Mutating a nanobody against a Lucilia cuprina Kunitz-domain protein

A phenylalanine on one of the target's strands marks this site, with two arginines on a strand nearby and a loop bearing aspartate, proline and isoleucine. The target is a BPTI/Kunitz inhibitor domain-containing protein from Lucilia cuprina, possibly just one domain of it. All structures and outcomes here are computed, and none has been tested experimentally.

Target: MKVIHIISLIVVLFATYSSGQRCLGGPVTSVCAGDPNIGQTGANCVARILWFYNTAIRQCRRMLYLGCGGNDNRWCSYIDCKLGCRRGRL

Starting nanobody: QVQLQESGGGLVMTGGSLRLSCAVSGRISNSNPMAWFRQAPGKEREFVSGMIWGLGITYSADSVKDRFTISRDKTKNTVYLQMNSLKPEDTAVYYCAAGYWDLDSDPYSESSYYYWGQGTQVTVSS

Folding the sequences together gives this model.
């Protein structure tokens, strides 16, 4: 196996590993924009505390996510939200 | 971003009724609180009644909970405050407000609300 194929495999593994660190109820990709949306209840919807970026005050705050639906302004942890939204990115 | 415009204020006799309207420009998320606050001359602005837009959950100050009812009409994008059995102490400028519901804020506090209307005067005469 050539060195370039090994490097490509390592890059793919790191990319998938980083993407695989999702929490229950977290979106595929979190964003720093839009109104928070707590989602909805349902048969397979597990409620939990998640974070959202409050664009009005530029702070990460907690919400009770109902487990299903909602939007991508939800974050698995304070630190993820704070680091991802440090500069008010959209 | 939402813009709020109140209407429906005026002069009314003690015991009378008024309905305030708050027209909302923009989209309100199901989880966002909408509230009415009021401010009498020389006093701090105080919470009156609020609701979670999409869920229909309402909450009111104890002083008005049996007389005032908050509601909304999704098709008109409007929040209402029905005020019954009005008293002179209800005289104030009434403000419509919108914010974000979060677990770290007090929905009875004006600091939880970030979008405000211009206000509408309600005067209750003896």
């Amino acid at each position: 196996m050539k060195v370039i194929h090994i490097i490509s495999l390592i890059v793919v593994l790191f990319a998938t590993y980083s993407s695989g660190q999702r929490c229950l109820g977290g979106p595929v990709t979190s964003v720093c924009a839009g109104d928070p949306n707590i989602g909805q209840t349902g048969a397979n919807c597990v409620a939990r505390i998640l974070w959202f970026y409050n664009t009005a005050i530029r702070q990460c705050r907690r919400m009770l996510y109902l487990g299903c639906g909602g939007n991508d302004n939800r974050w698995c942890s304070y630190i993820d939200c704070k680091l991802g939204c440090r500069r008010g990115r959209l | 971003q939402v813009q709020l415009q109140e209407s429906g204020g005026g002069l009314v006799m003690t015991g009378g009724s008024l309905r305030l309207s708050c027209a909302v420009s923009g989209r309100i998320s199901n989880s966002n609180p909408m509230a009415w606050f009021r401010q009498a001359p020389g006093k701090e602005r105080e919470f009156v009644s609020g609701m979670i837009w999409g869920l229909g959950i309402t909450y009111s100050a104890d002083s008005v909970k049996d007389r005032f009812t908050i509601s909304r009409d999704k098709t008109k994008n409007t929040v209402y405050l029905q005020m019954n059995s009005l008293k002179p102490e209800d005289t104030a400028v009434y403000y419509c407000a919108a914010g974000y519901w979060d677990l770290d804020s007090d929905p009875y506090s004006e600091s939880s609300y970030y979008y405000w209307g211009q206000g509408t005067q309600v005067t209750v005469s003896s």

Numbering runs sequentially along each chain, without an antibody scheme. Initially, the nanobody's CDR1 meets the target loop from D35 to I38, while CDR3 reaches target F52, R61 and R62. Each mutant is made from and compared with the incumbent, the best design so far. Mutations always refer to the nanobody.

1. What does S31G do in CDR1? Prediction: Binding is improved, and this mutant becomes the incumbent. Serine hydrogen-bonded to the backbone of target P36 and packed against target I38. Glycine only grazes I38, while nanobody S29 gains contact with target N37. Added flexibility may let the loop settle differently.

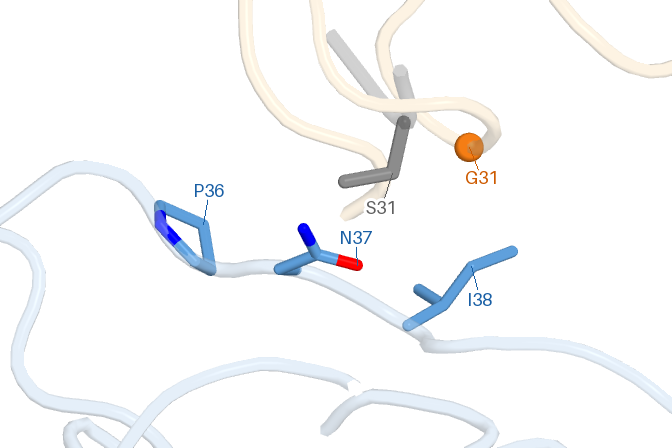
S31G near target P36, N37 and I38, with the old side chain gray, the new orange and the target blue. Each close-up shows one of several predicted models, with close polar atoms joined by dashes; only those that persist from model to model count as bonds in the text.

2. How do L55R in CDR2 and Y100I and L103S in CDR3 fare together? Prediction: The mutant is far inferior by the score, with no reliable pose. L55 only brushed target I38, but Y100 and L103 each lay against several target residues. Shrinking both could be costly, though the three effects cannot be separated.

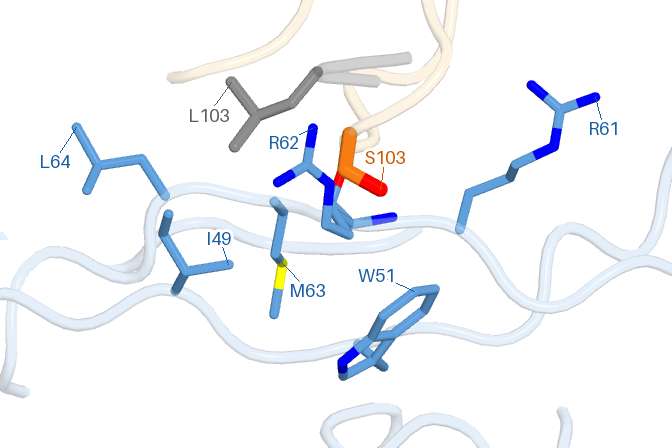
L103S laid onto the earlier pose, near target I49, R62 and M63.

3. What about L103D alone? Prediction: It is very harmful, leaving the pose uncertain. Leucine packed against target I49, R62 and M63, and its backbone hydrogen-bonded to that of R62. Despite the nearby arginines, a short, charged side chain probably suits this greasy patch poorly.

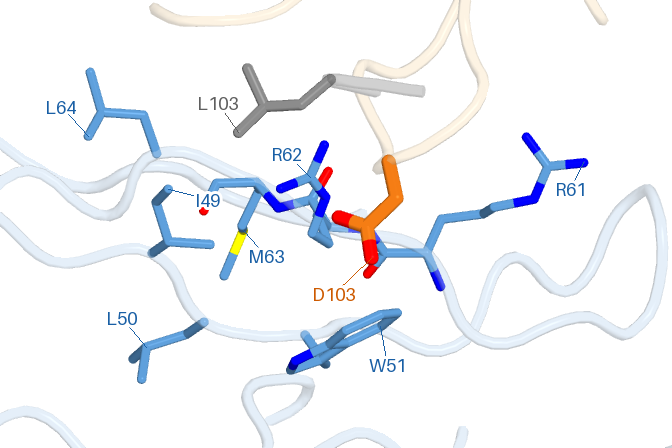
L103D laid onto the earlier pose, near target I49, R62 and M63.

4. What follows from D102P in CDR3? Prediction: Affinity is expected to fall sharply, and no dependable pose emerges. Aspartate rested on target F52 and formed a salt bridge with target R61. Proline removes the charge and restricts the backbone, and either could matter.

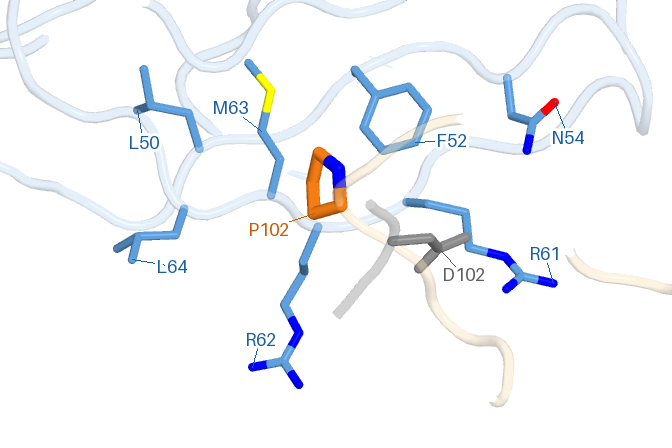
D102P laid onto the earlier pose, near target F52 and R61.

5. How does D104L, further along CDR3, compare? Prediction: This is a much poorer binder, which cannot be placed with confidence. Aspartate lay against target R62 and paired with its charge. Leucine offers no such pairing, suggesting that the salt bridge matters.

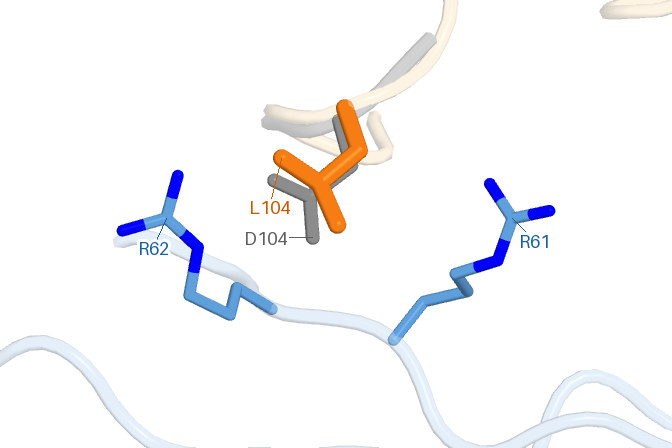
D104L laid onto the earlier pose, near target R61 and R62.

6. What is the effect of Y100V? Prediction: Binding is reduced, and the pose becomes doubtful. Tyrosine hydrogen-bonded to target D35 and packed against it and target P36, F52 and N54. Valine is probably too small to span them.

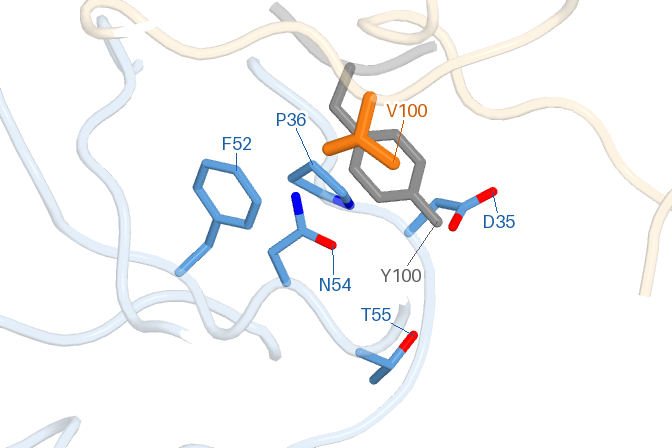
Y100V near target D35, P36, F52 and N54.

7. And S105T in CDR3? Prediction: Binding is essentially unchanged, so the incumbent stays. Both serine and threonine just skim target R61, and the extra methyl group seems to matter little.

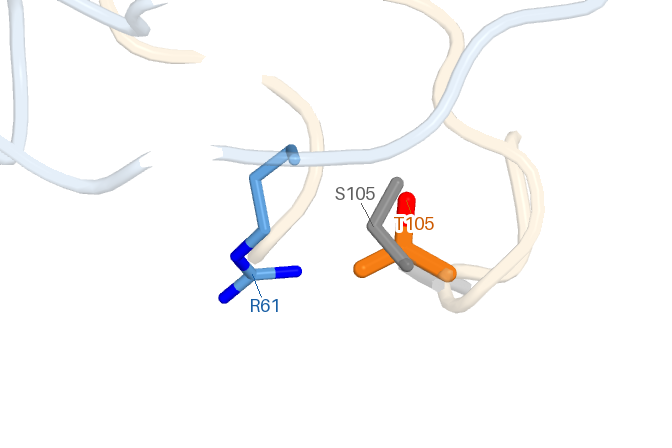
S105T near target R61.

8. Where does N30I in CDR1 lead? Prediction: The mutant is inferior by the score. Asparagine made glancing contact with target G39, whereas isoleucine packs against target L66. That hydrophobic pairing looks reasonable, so the contacts do not explain the decline.

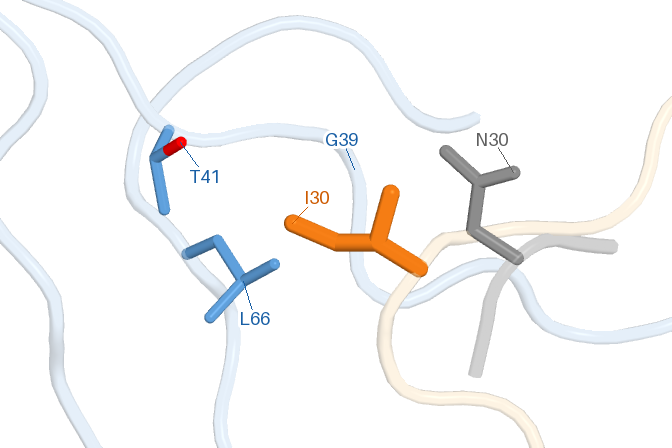
N30I near target G39 and L66.

9. What happens with Y114S in CDR3? Prediction: The mutation is harmful, and no clear pose is found. Tyrosine hydrogen-bonded to target N54 and lay against it and target A56 and I57. Serine keeps a hydroxyl but presumably lacks the reach and surface of the ring.

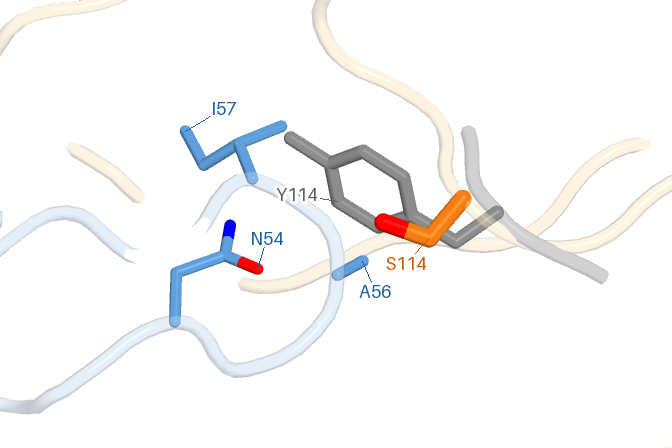
Y114S near target N54, A56 and I57.

10. How does W53L in CDR2 fare? Prediction: It is expected to enhance affinity, and joins S31G in the new incumbent. Neither side chain touches the target consistently, so the effect is probably indirect. Nanobody S29 gains hydrogen bonds to target D35 as Y100 loses its own, and nanobody L55 settles against target I38.

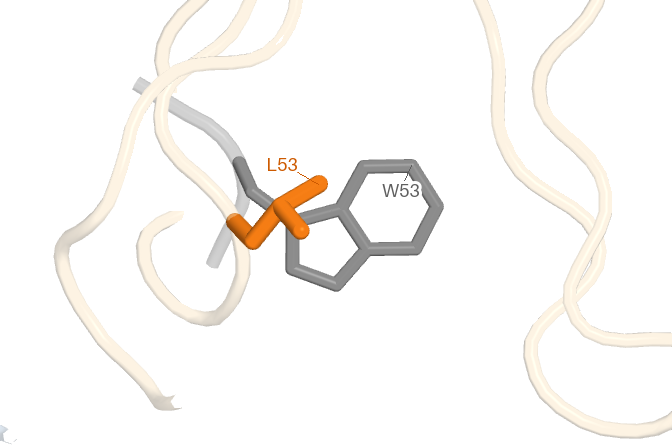
W53L, with no target residue close enough to be drawn.

11. What does Y114V do? Prediction: Binding is greatly reduced. Valine still touches target A56, but tyrosine's hydrogen bond to target N54 and its packing on target I57 disappear. As with serine, a short side chain seems unable to cover this patch.

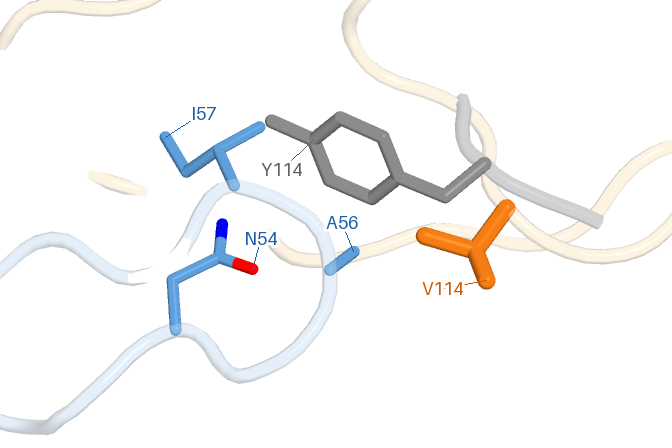
Y114V near target N54, A56 and I57.

12. What comes of combining I28V and G31F in CDR1 with Y100K? Prediction: The result is a far poorer binder with no trustworthy pose. I28 and G31 only brushed target D35 and I38, respectively. Losing the Y100 ring from target P36 and F52 is a plausible cause, though phenylalanine might also crowd CDR1.

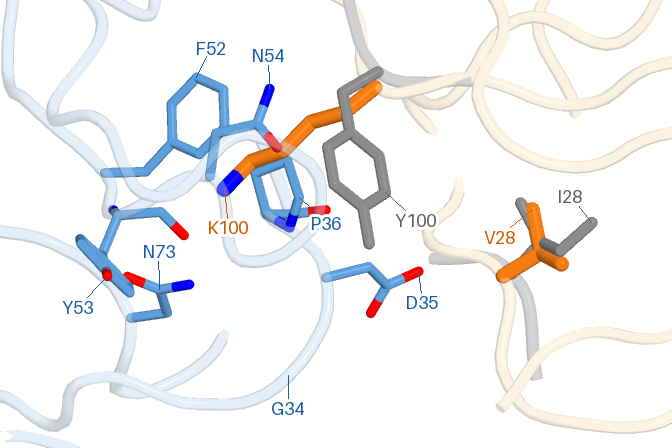
Y100K and I28V laid onto the earlier pose, near target D35, P36 and F52.

13. How does D102E compare? Prediction: The mutant is inferior by the score. Glutamate keeps the contact with target F52 and the salt bridge to target R61, and adds a hydrogen bond to target N54. Nanobody W101 replaces L55 against target I38. The longer side chain may shift the fit, but the contacts reveal no clear cause.

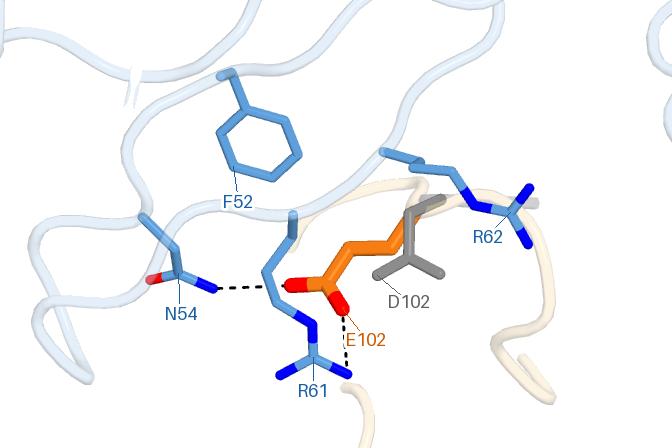
D102E near target F52, N54 and R61, with the old binder laid onto the new pose.

14. What about Y100Q? Prediction: It is expected to reduce affinity substantially. Glutamine hydrogen-bonds to target D35 and N54 instead of packing against them, and still touches target P36 and F52. Nanobody N32 also bonds to D35. The ring's broad surface appears to be worth more than these polar gains.

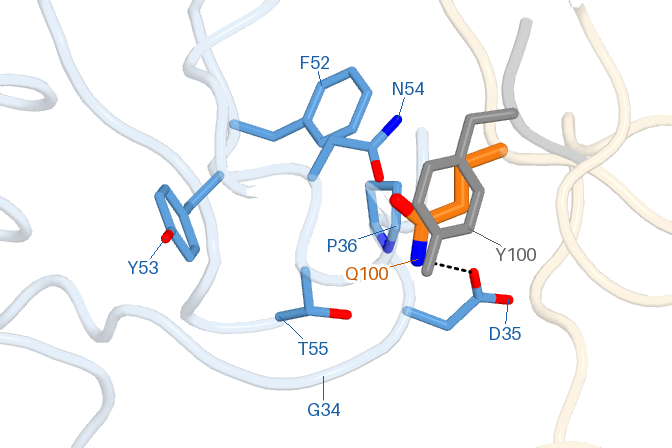
Y100Q near target D35, P36, F52 and N54, with the old binder laid onto the new pose.

15. What is the effect of D104P? Prediction: It is severely harmful, and the pose is unresolved. Like leucine, proline cannot keep aspartate's salt bridge to target R62, which points again to the charge. It may also distort the loop.

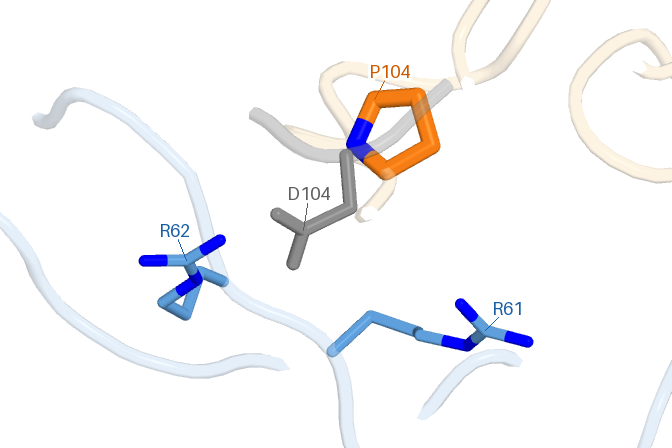
D104P near target R61 and R62.

16. How does L55Y turn out? Prediction: It makes a poorer binder. Tyrosine retains leucine's contact with target I38, reaches target L66 and hydrogen-bonds to the backbone of target G39. However, nanobody N30 loses its hydrogen bonds to the I38 and G39 backbone, so the ring may be displacing CDR1.

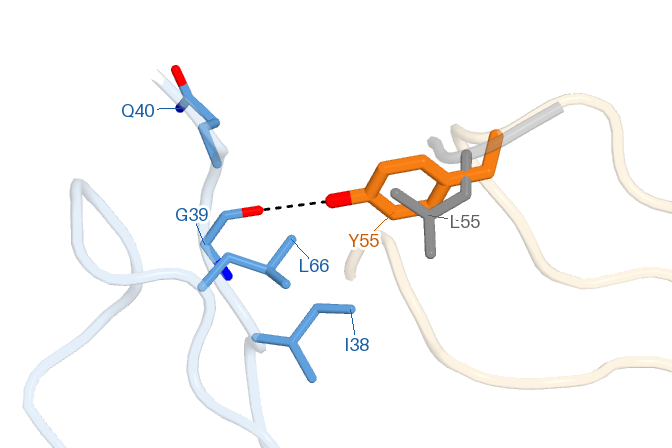
L55Y near target I38, G39 and L66.

17. What happens when N32F in CDR1 accompanies W101F and S112G in CDR3? Prediction: Binding is reduced. F32 trades a hydrogen bond to the target P36 backbone for packing on target D35. F101 rests on target I38, where tryptophan grazed target F52, and position 112 makes no lasting contact either way. Nanobody Y100 gains hydrogen bonds to target D35 and T55, while S29 loses its bonds to D35. No single mutation can be blamed.

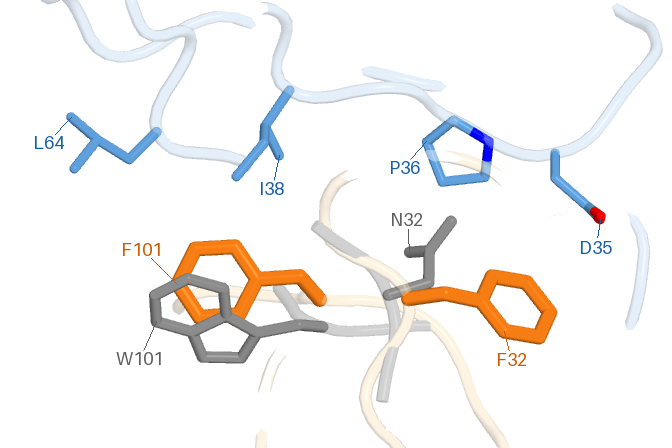
W101F and N32F near target D35, P36 and I38.

18. What do G31S, N32F and P33L do together in CDR1? Prediction: The mutant is superior by the score and becomes the incumbent. The restored serine hydrogen-bonds to the backbone of target P36, N37 and I38. F32 again packs on target D35, and L33, like proline, has no lasting contact. Nanobody R27 gains a salt bridge to D35, and S29 shifts its hydrogen bonding from D35 to the P36 backbone. The loop seems to have rearranged, with credit belonging only to the combination.

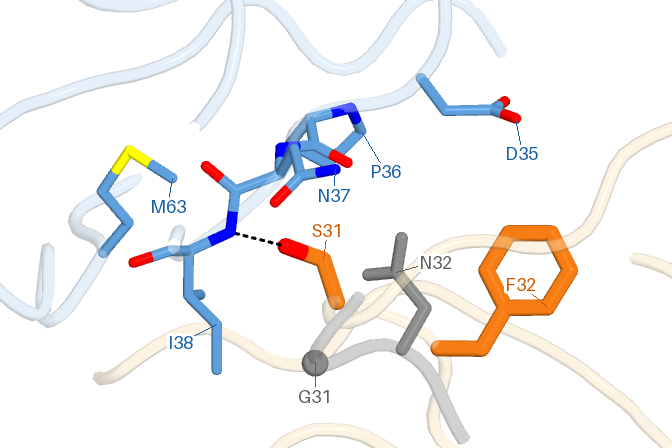
G31S and N32F near target D35, P36, N37 and I38.

This last incumbent is the best design overall, carrying N32F, P33L and W53L, with position 31 back to serine. It is a much better predicted binder than the start, although confidence in its modelled interface is only moderate.

Final nanobody: QVQLQESGGGLVMTGGSLRLSCAVSGRISNSFLMAWFRQAPGKEREFVSGMILGLGITYSADSVKDRFTISRDKTKNTVYLQMNSLKPEDTAVYYCAAGYWDLDSDPYSESSYYYWGQGTQVTVSS

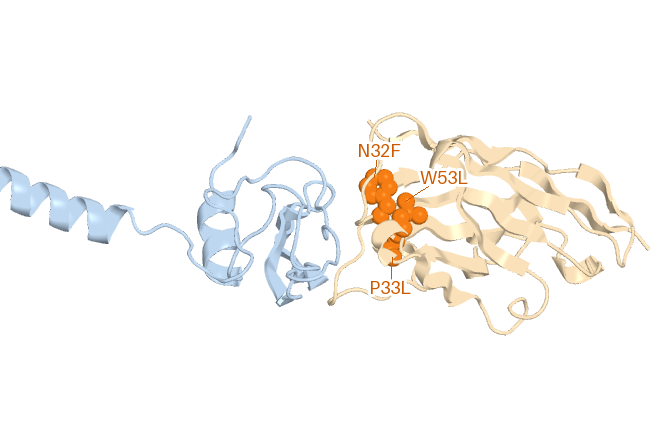
The final complex, with the target pale blue, the nanobody pale orange and side chains that differ from the start as orange spheres.

What does this target want from a binder? The predictions favor keeping the CDR3 core: tyrosine at 100 against target D35, P36 and F52, leucine at 103 against target I49 and M63, and tyrosine at 114 across target N54, A56 and I57. They also favor aspartates at 102 and 104, paired with target R61 and R62. They argue against smaller or nonaromatic replacements for the tyrosines, aspartate at 103, proline at 102 or 104, leucine at 104 and even glutamate at 102.

Room for predicted gains lies in CDR1 and CDR2. The favored arrangement has small polar residues at 29 to 31 bonding to the target's loop backbone, R27 and F32 against target D35, and leucine at 53 and 55. Added contacts alone are a poor guide, since isoleucine at 30 and tyrosine at 55 both make new ones yet lower predicted binding.